# A minibinder on the helical face of a secreted protein

The surface that the binder covered on its target, a secreted protein, was built from helices and an adjoining loop. Tryptophan, tyrosine, leucine and histidine side chains made up much of it, with arginines and acidic residues among them. The binder was a helical miniprotein of 83 residues.

Target sequence: MQTASALARPAHAQRTVDLEAEMAYWRQAHANGRLGRHGFSDYASLLKMGYDVYLAYPRATEAQLYRVLQESYHHLAPSLAVPWDEARWLVRHAWHHLQQSGRSH

Starting binder sequence: SPSPEGVRRFVRSLLVLFRVFKRRGLLGFRREAEESVRLAREAGYTPEQAVEVLREAARREGVDPEDAEDIALSILVAFEEDQ

Backbone model:
């Protein structure tokens, strides 16, 4: 039984994150046609960027995470196939999905 | 308490949302998710109440439970972006 407090991290996921499980979830969603028209490698790059930002700032608010994400995205933007509005939509879903998975059930 | 007319409009929007999600995926239904949130607010729902109504509608319509949770997540995200 997991004993970690569900109240410990309202703004971010628990410190022990199963990133492989998160990426497997999104890969399956893509295989089922649930993401969008780009190849999974394009979405995987965004998901990794989003999770990297999330894990680097465990006490940041979502607004602070967004600012960091936007800077990271713009650094890579010439090589990214997915527009910023779609990228931030996907990454926000990834953050919330991680928070739900990290909560004690 | 939510008005009956508002509830009906919100529920109808969810049926459209489920269909568009099936056709376009998570990244293709954002506008419809935003519209459903607008209608949820007009009906007087909190985000949590809207998600519960969504889950009920999804079960009734036979929506894959994993899809229903992805769509519910999108509703929560859309509620937060409207700030």
């Amino acid at each position: 039984m997991q004993t970690a407090s569900a109240l410990a991290r309202p703004a971010h996921a628990q410190r022990t994150v199963d990133l492989e499980a998160e990426m497997a979830y999104w890969r399956q969603a893509h295989a089922n046609g649930r993401l969008g028209r780009h190849g999974f490698s394009d979405y995987a790059s965004l998901l990794k960027m989003g999770y990297d930002v999330y894990l680097a700032y465990p006490r940041a608010t979502e607004a602070q995470l967004y600012r960091v994400l936007q800077e990271s995205y713009h650094h890579l933007a010439p090589s990214l196939a997915v527009p910023w509005d779609e990228a931030r939509w996907l990454v926000r879903h990834a953050w919330h999905h991680l928070q739900q998975s990290g909560r004690s059930h | 308490s939510p008005s009956p007319e508002g509830v009906r409009r919100f529920v109808r929007s969810l049926l459209v949302l489920f269909r568009v999600f099936k056709r376009r995926g998570l990244l293709g239904f954002r506008r419809e998710a935003e519209e459903s949130v607008r209608l949820a607010r007009e009906a007087g729902y909190t985000p949590e109440q809207a998600v519960e109504v969504l889950r009920e509608a999804a079960r009734r319509e036979g929506v894959d439970p994993e899809d229903a949770e992805d769509i519910a997540l999108s509703i929560l995200v859309a509620f937060e972006e409207d700030q």

The binder met this surface mainly through its second and fourth helices. The second lay against the target's loop at Arg34 and Leu35 and reached across to Trp89, while the fourth ran along the target helix bearing Trp89, Arg92, His93 and His96.

All structures, and all verdicts of stronger, weaker or unchanged binding, were computed rather than measured. Each mutant was made from the best design up to that point, called the reference, and was compared with it.

## Around the target's Trp89

The S74W mutant was predicted to weaken binding. In the starting design, Ser74 on the binder's fourth helix rested against target Trp89 and His93 and formed a hydrogen bond with the histidine. The mutant could not be placed reliably on the target. A bulky indole may have been hard to fit where a small hydroxyl had served, and the swap was dropped.

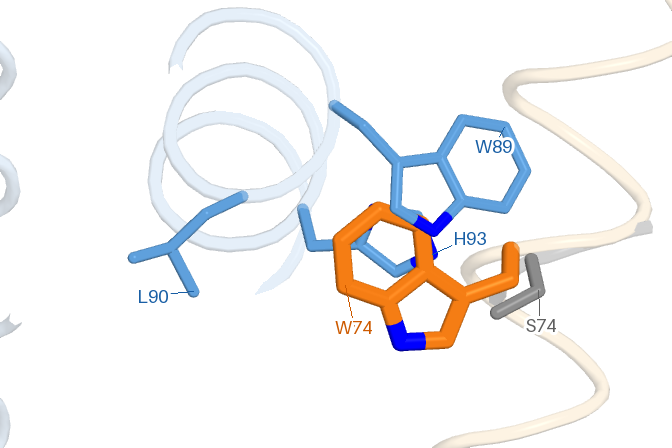
S74W is overlaid on the reference pose, with the old side chain in gray, the new one in orange and target Trp89, Leu90 and His93 in blue. Each close-up shows one of several predicted models, with close polar atoms joined by dashes; the text counts only contacts that most of the models share.

R30Q, on the second helix, was predicted to improve binding. Binder Arg30 had leaned on target Trp89 while holding its positive charge close to target Arg88. Glutamine kept the tryptophan contact without the charge, so relief of repulsion was the likely benefit. This mutant became the reference.

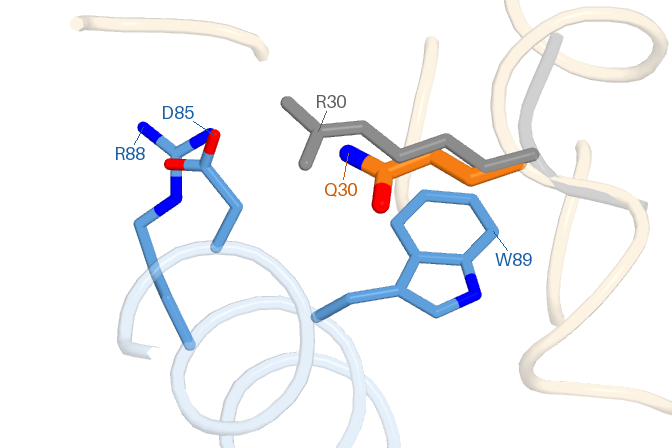
R30Q is shown beside target Asp85, Arg88 and Trp89.

## The nonpolar patch and the neighboring histidines

Together, L27W/V77N were predicted to impair binding severely. Binder Leu27 had nestled among target Leu35, Tyr43, Glu86, Trp89 and Leu90, and binder Val77 had lain against Trp89, Arg92, His93 and His96. No dependable bound arrangement emerged for the mutant. Crowding by the tryptophan, the cost of burying a polar asparagine, or both could have been responsible.

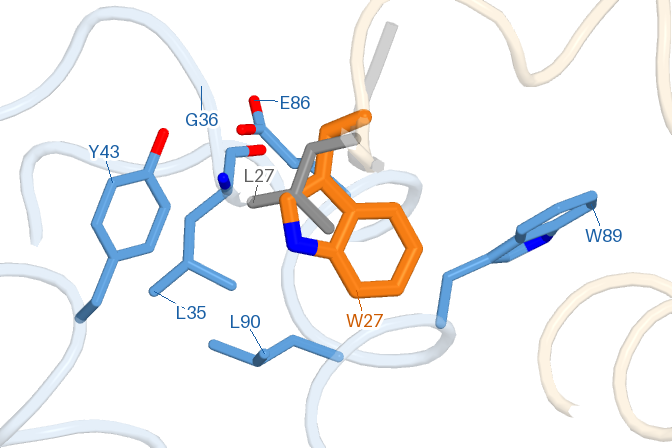
L27W is shown among target Leu35, Tyr43, Glu86, Trp89 and Leu90.

The single swap L26V was predicted to weaken binding greatly. The side chain of binder Leu26 had touched target Trp26, Leu35 and His93, while its backbone formed hydrogen bonds with Arg34, Leu35 and Trp89. With valine, the binder's position became uncertain. Valine is also nonpolar, but it is shorter and branches next to the backbone, which suggested that reach and shape mattered here.

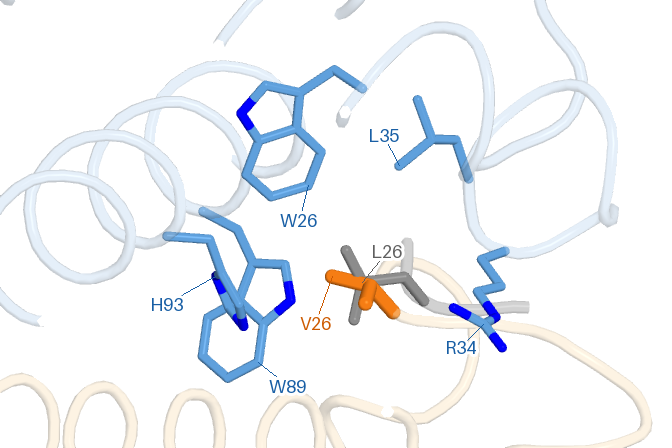
L26V appears with target Trp26, Arg34, Leu35, Trp89 and His93.

On the fourth helix, S74F/V77A was predicted to impair binding heavily. Phenylalanine lacked the hydroxyl that had bonded to target His93, and alanine offered less surface than valine to the stretch from target Trp89 to His96. The mutant gave no trustworthy model of the complex, and the effects of the two swaps could not be separated.

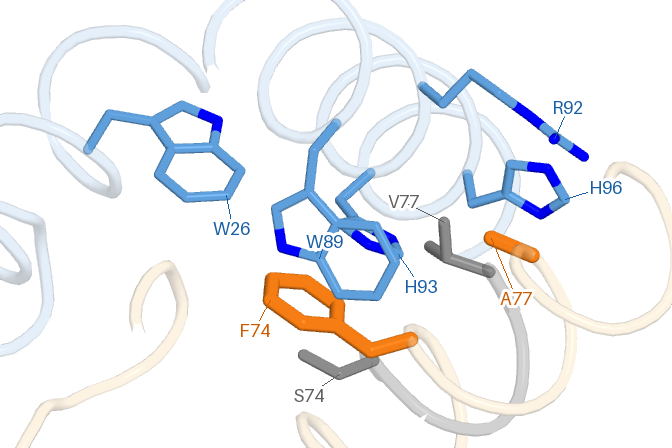
S74F and V77A are drawn with target Trp26, Trp89, Arg92, His93 and His96.

S74Y alone was predicted to weaken binding sharply. The serine's contact with target Trp89 and hydrogen bond to His93 gave way to a complex with no well-defined geometry. Tyrosine does carry a hydroxyl, but at the far end of a rigid ring, where it probably could not stand in for that of serine.

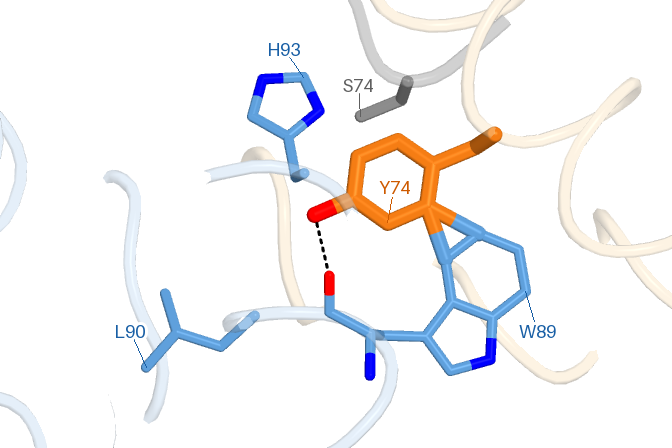
S74Y is shown next to target Trp89, Leu90 and His93.

## The Arg34 loop and the Arg88 edge

The G25Y/Q30L mutant was predicted to impair binding by a wide margin. Binder Gly25, in the loop before the second helix, had only grazed target Gly33, Arg34 and Leu35, and binder Gln30 had rested on Trp89. The mutant found no convincing placement. Losing glycine may have strained the turn, or leucine may have suited the charged surroundings of position 30 poorly, but neither swap was tested alone.

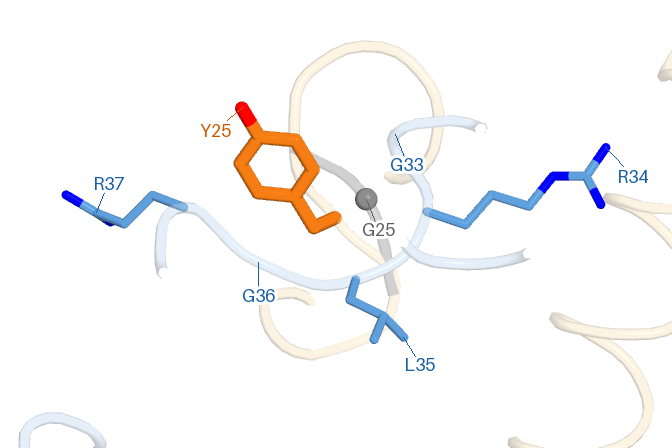
G25Y is drawn beside the target segment from Gly33 to Arg37.

Q30E was predicted to weaken binding. The glutamate stayed on target Trp89 and gained a salt bridge with Arg88, and binder Glu66 came to lie against target Arg34. However, binder Leu26 and Leu27 lost their backbone hydrogen bonds to target Leu35. The new charge pair apparently did not make up for a looser hold on the loop, and glutamine was retained.

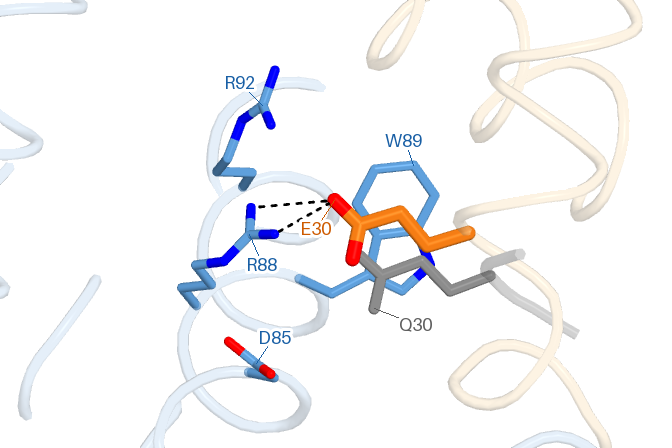
Q30E appears with target Asp85, Arg88, Trp89 and Arg92.

In the first helix, F21E was predicted to impair binding. Binder Phe21 had made only glancing contact with target Arg34, whereas glutamate formed a salt bridge with it. The backbone bonds from binder Leu26 and Leu27 to target Leu35 again disappeared, as did the packing of Leu26 against that residue. Salt bridges open to water often contribute little, and this one probably cost more than it supplied.

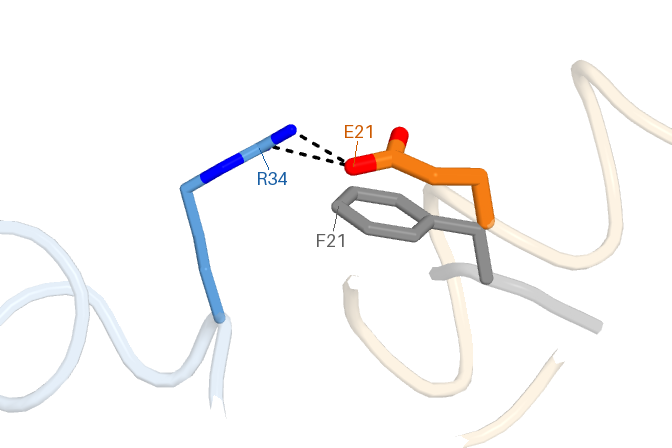
F21E is shown with target Arg34.

G25W/L73Y was predicted to leave binding about the same. Binder Trp25 lay against target Trp26, Arg34 and His93 and made a backbone hydrogen bond with Arg34. Binder Tyr73 kept the leucine's contacts with target His93 and His96, added one with Arg92, and formed hydrogen bonds to Glu62 and the Arg92 backbone.

The binder also shifted, so that its Leu26 left target Trp26 and His93 for Trp89 and Leu90 and lost its backbone bond to Trp89, while its Gln30 bonded to target Asp85. Gains and losses seemed to cancel, and the R30Q design remained the reference.

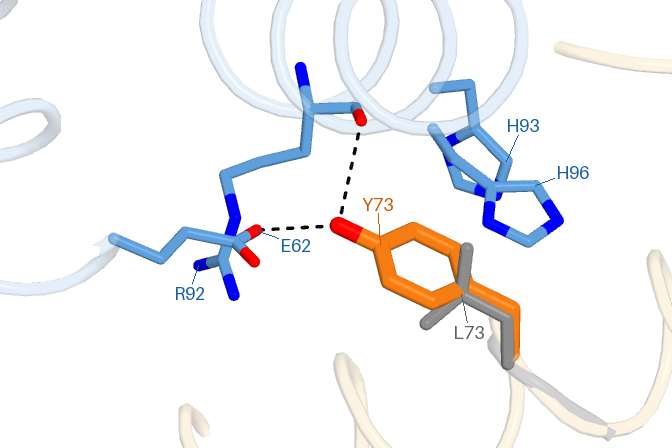
L73Y is shown with target Glu62, Arg92, His93 and His96, with the reference binder overlaid on the mutant's pose.

The pair E66L/Q83R was predicted to weaken binding. Binder Glu66 had held target Arg34 through a salt bridge and a backbone hydrogen bond, but leucine scarcely reached it. Binder residue 83 had no lasting target contact in either form. Although binder Phe21 settled against Arg34, the backbone bonds to target Leu35 were lost, along with the contact between binder Ala78 and target Trp89. These changes pointed toward the loop without excluding a role for Q83R.

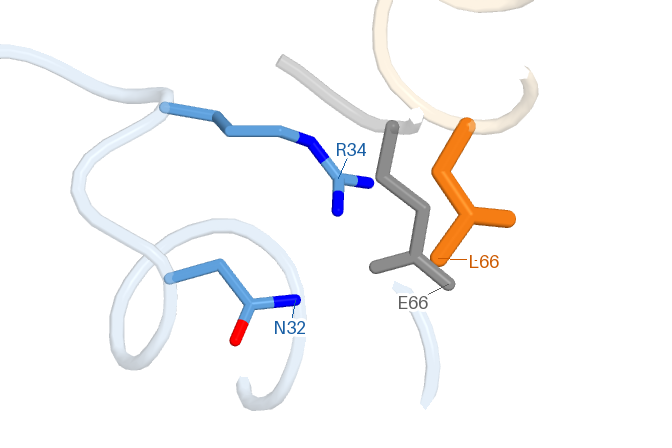
E66L is drawn near target Asn32 and Arg34.

## The surface between the target's Trp26 and His96

L26T/E81F was predicted to impair binding. Threonine put a short, polar, branched side chain where binder Leu26 had met target Trp26, Leu35 and His93, and phenylalanine replaced a glutamate that had only brushed target Arg92. The mutant's docking was unresolved. The earlier valine result made position 26 a plausible cause, though E81F may have contributed.

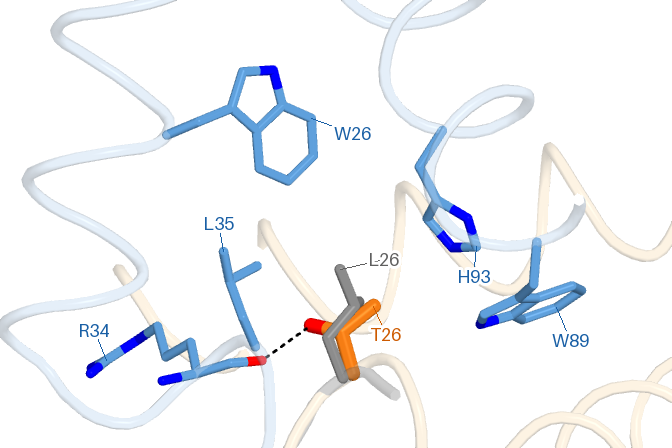
L26T is shown among target Trp26, Arg34, Leu35, Trp89 and His93.

Combining the swaps Q30Y/Q83I was predicted to weaken binding. Binder Tyr30 kept the contact with target Trp89 and added one with Asp85, while residue 83 still had no stable partner. Elsewhere, binder Glu34 formed a salt bridge with target Arg88, and binder Glu66 packed against target Arg34. These added contacts did not explain the decline.

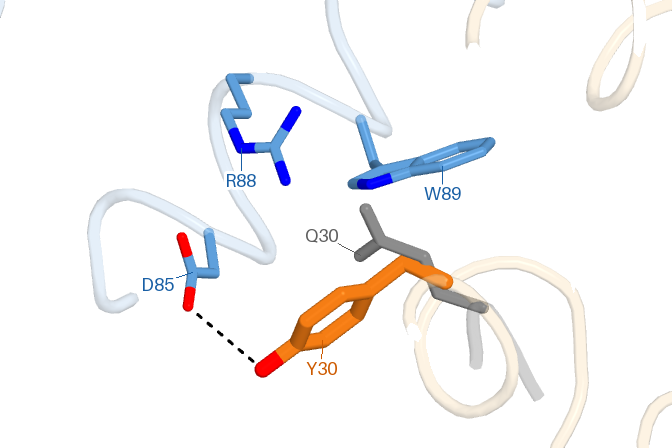
Q30Y appears beside target Asp85, Arg88 and Trp89.

The L26S/L73Q mutant was predicted to impair binding. Binder Ser26 only skimmed target Arg34, Trp89 and His93, and binder Gln73 exchanged the leucine's packing against His93 and His96 for faint contact with His96 and Gln100. Binder Leu27 moved its backbone bond from target Leu35 to Arg34 and lost touch with Glu86. Reduced nonpolar burial, at either position or both, was a reasonable explanation.

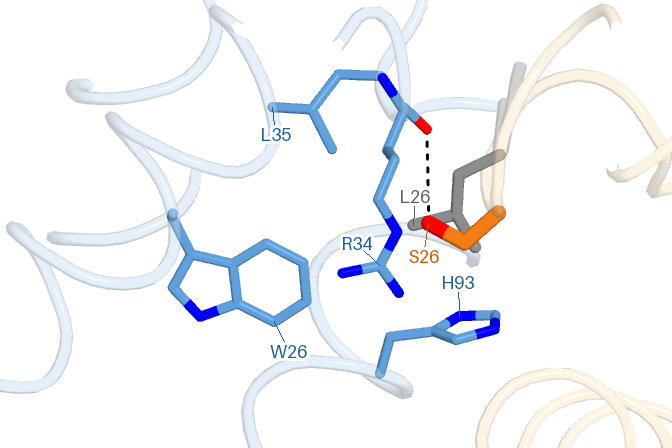
L26S is drawn with target Trp26, Arg34, Leu35 and His93.

L27K/E80P was predicted to weaken binding. Lysine brought a charge to the largely nonpolar site around target Leu35, Tyr43 and Leu90. Proline removed binder Glu80, which had sat near the like charge of target Glu62 but had also bonded to His96, and it may have distorted the fourth helix. With no reliable structure for the mutant, either swap could have been at fault.

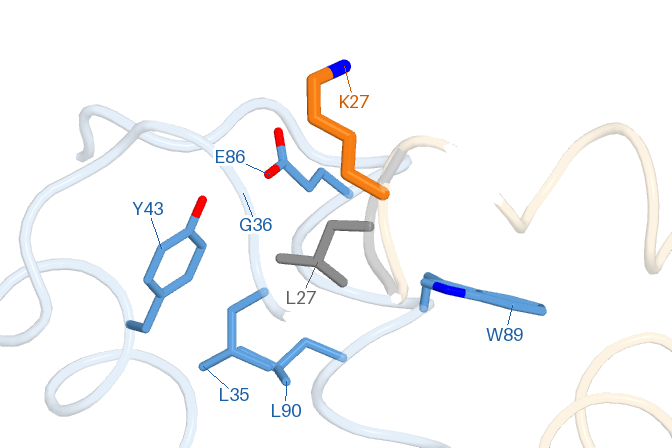
L27K appears among target Leu35, Tyr43, Glu86, Trp89 and Leu90.

On its own, L26D was predicted to impair binding drastically. The leucine's close fit against target Trp26, Leu35 and His93 was replaced by no clear binding mode at all. Aspartate is short and costly to strip of water, so the result agreed with the other position 26 mutants in suggesting a need for a longer nonpolar side chain.

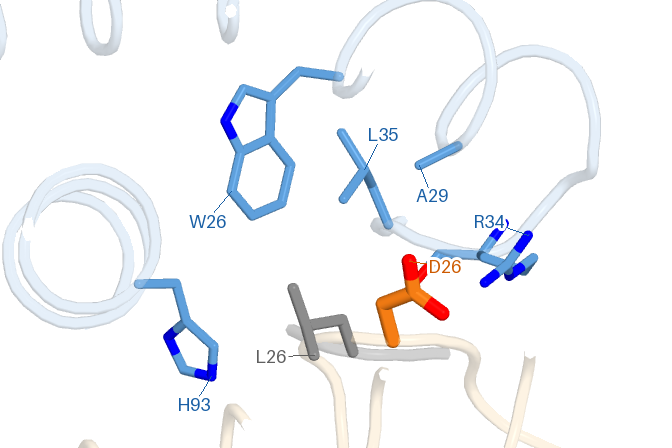
L26D is overlaid on the reference pose with target Trp26, Ala29, Arg34, Leu35 and His93.

## Along the binder's fourth helix

The S74V swap was predicted to weaken binding greatly. Valine could not reproduce the serine's hydrogen bond to target His93, and the mutant had no settled position on the target. Since this modest enlargement fared badly, as the aromatic swaps had, the missing bond may have mattered along with the limited room beside target Trp89.

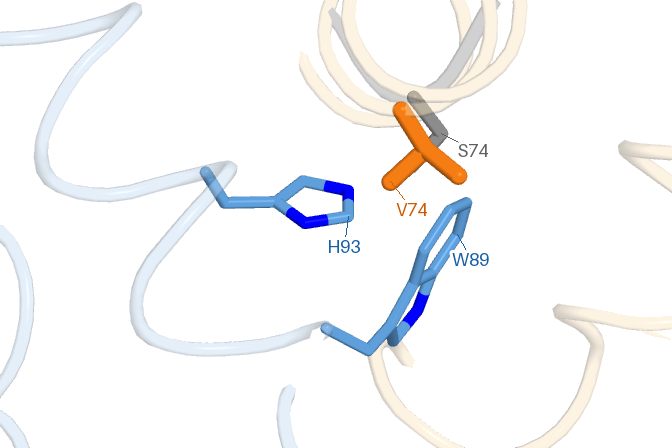
S74V is overlaid on the reference pose beside target Trp89 and His93.

The F29Q/D70L mutant was predicted to strengthen binding greatly. Binder Asp70 had formed a salt bridge with target Arg34, and leucine instead packed against both Tyr25 and Arg34. Binder Phe29 had only grazed target Trp89, and glutamine made no persistent contact. Binder Phe21 and Asp67 also closed onto Arg34 and binder Leu76 met target His96, although binder Ala78 lost its contact with Trp89.

Covering a tyrosine ring and the hydrocarbon stem of an arginine with leucine offered a plausible source of the gain, but the swaps were not tested separately. Both joined R30Q in the new reference.

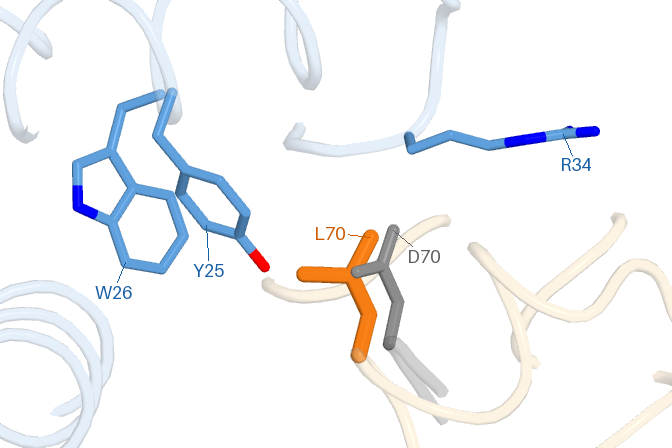
D70L is shown with target Tyr25, Trp26 and Arg34.

Against this reference, G25N/S74P was predicted to impair binding severely. Binder Asn25 gained packing against target Leu35 and Gly36, while binder Pro74 still touched His93 but lost the hydrogen bond to it and the contact with Trp89. The binder shifted, its Leu26 gave up backbone bonds to target Leu35 and Trp89, and its Ala33 left Trp89. Proline within a helix could have caused such disruption, though the altered loop may have shared in it. Neither swap was kept.

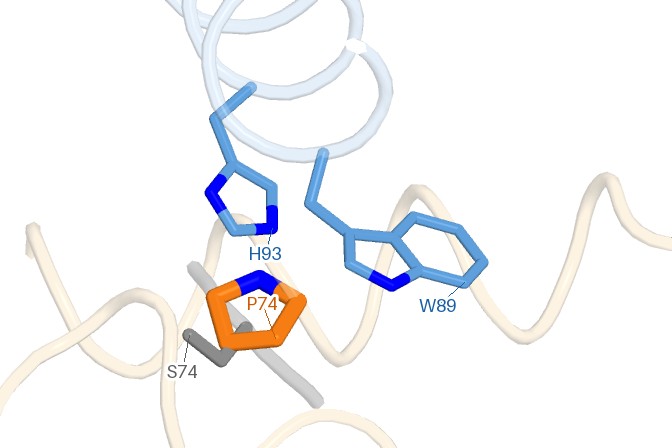
S74P is drawn next to target Trp89 and His93.

## The interface as a whole

The best design of the series carried F29Q/R30Q/D70L. Together these swaps were predicted to improve binding greatly over the starting design, and the interface was modelled with confidence.

Final binder sequence: SPSPEGVRRFVRSLLVLFRVFKRRGLLGQQREAEESVRLAREAGYTPEQAVEVLREAARREGVDPEDAELIALSILVAFEEDQ

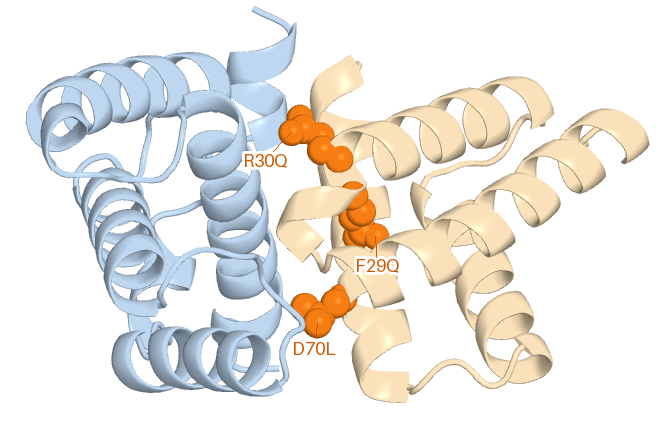
The whole final complex is shown with the target in pale blue, the binder in pale orange and the side chains that differ from the start as orange spheres.

The predictions favored a binder anchored by Leu26 and Leu27, with their side chains against the target's nonpolar patch and their backbones bonded to its Arg34 and Leu35 loop. The evidence was firmest for Leu26, where even valine was poorly tolerated. On the fourth helix, they favored a small, hydrogen-bonding serine at position 74, facing target Trp89 and His93. Nonpolar Leu73 and Val77 flanked it, although these, like Leu27, were changed only in double mutants.

Around that core, the predictions preferred neutral glutamine to arginine or glutamate at binder position 30. They also preferred leucine at position 70, against target Tyr25 and Arg34, in company with glutamine at 29. They argued against short or polar residues at 26, against aromatic or branched ones at 74, and against new salt bridges that came at the expense of backbone pairing with the target's Leu35.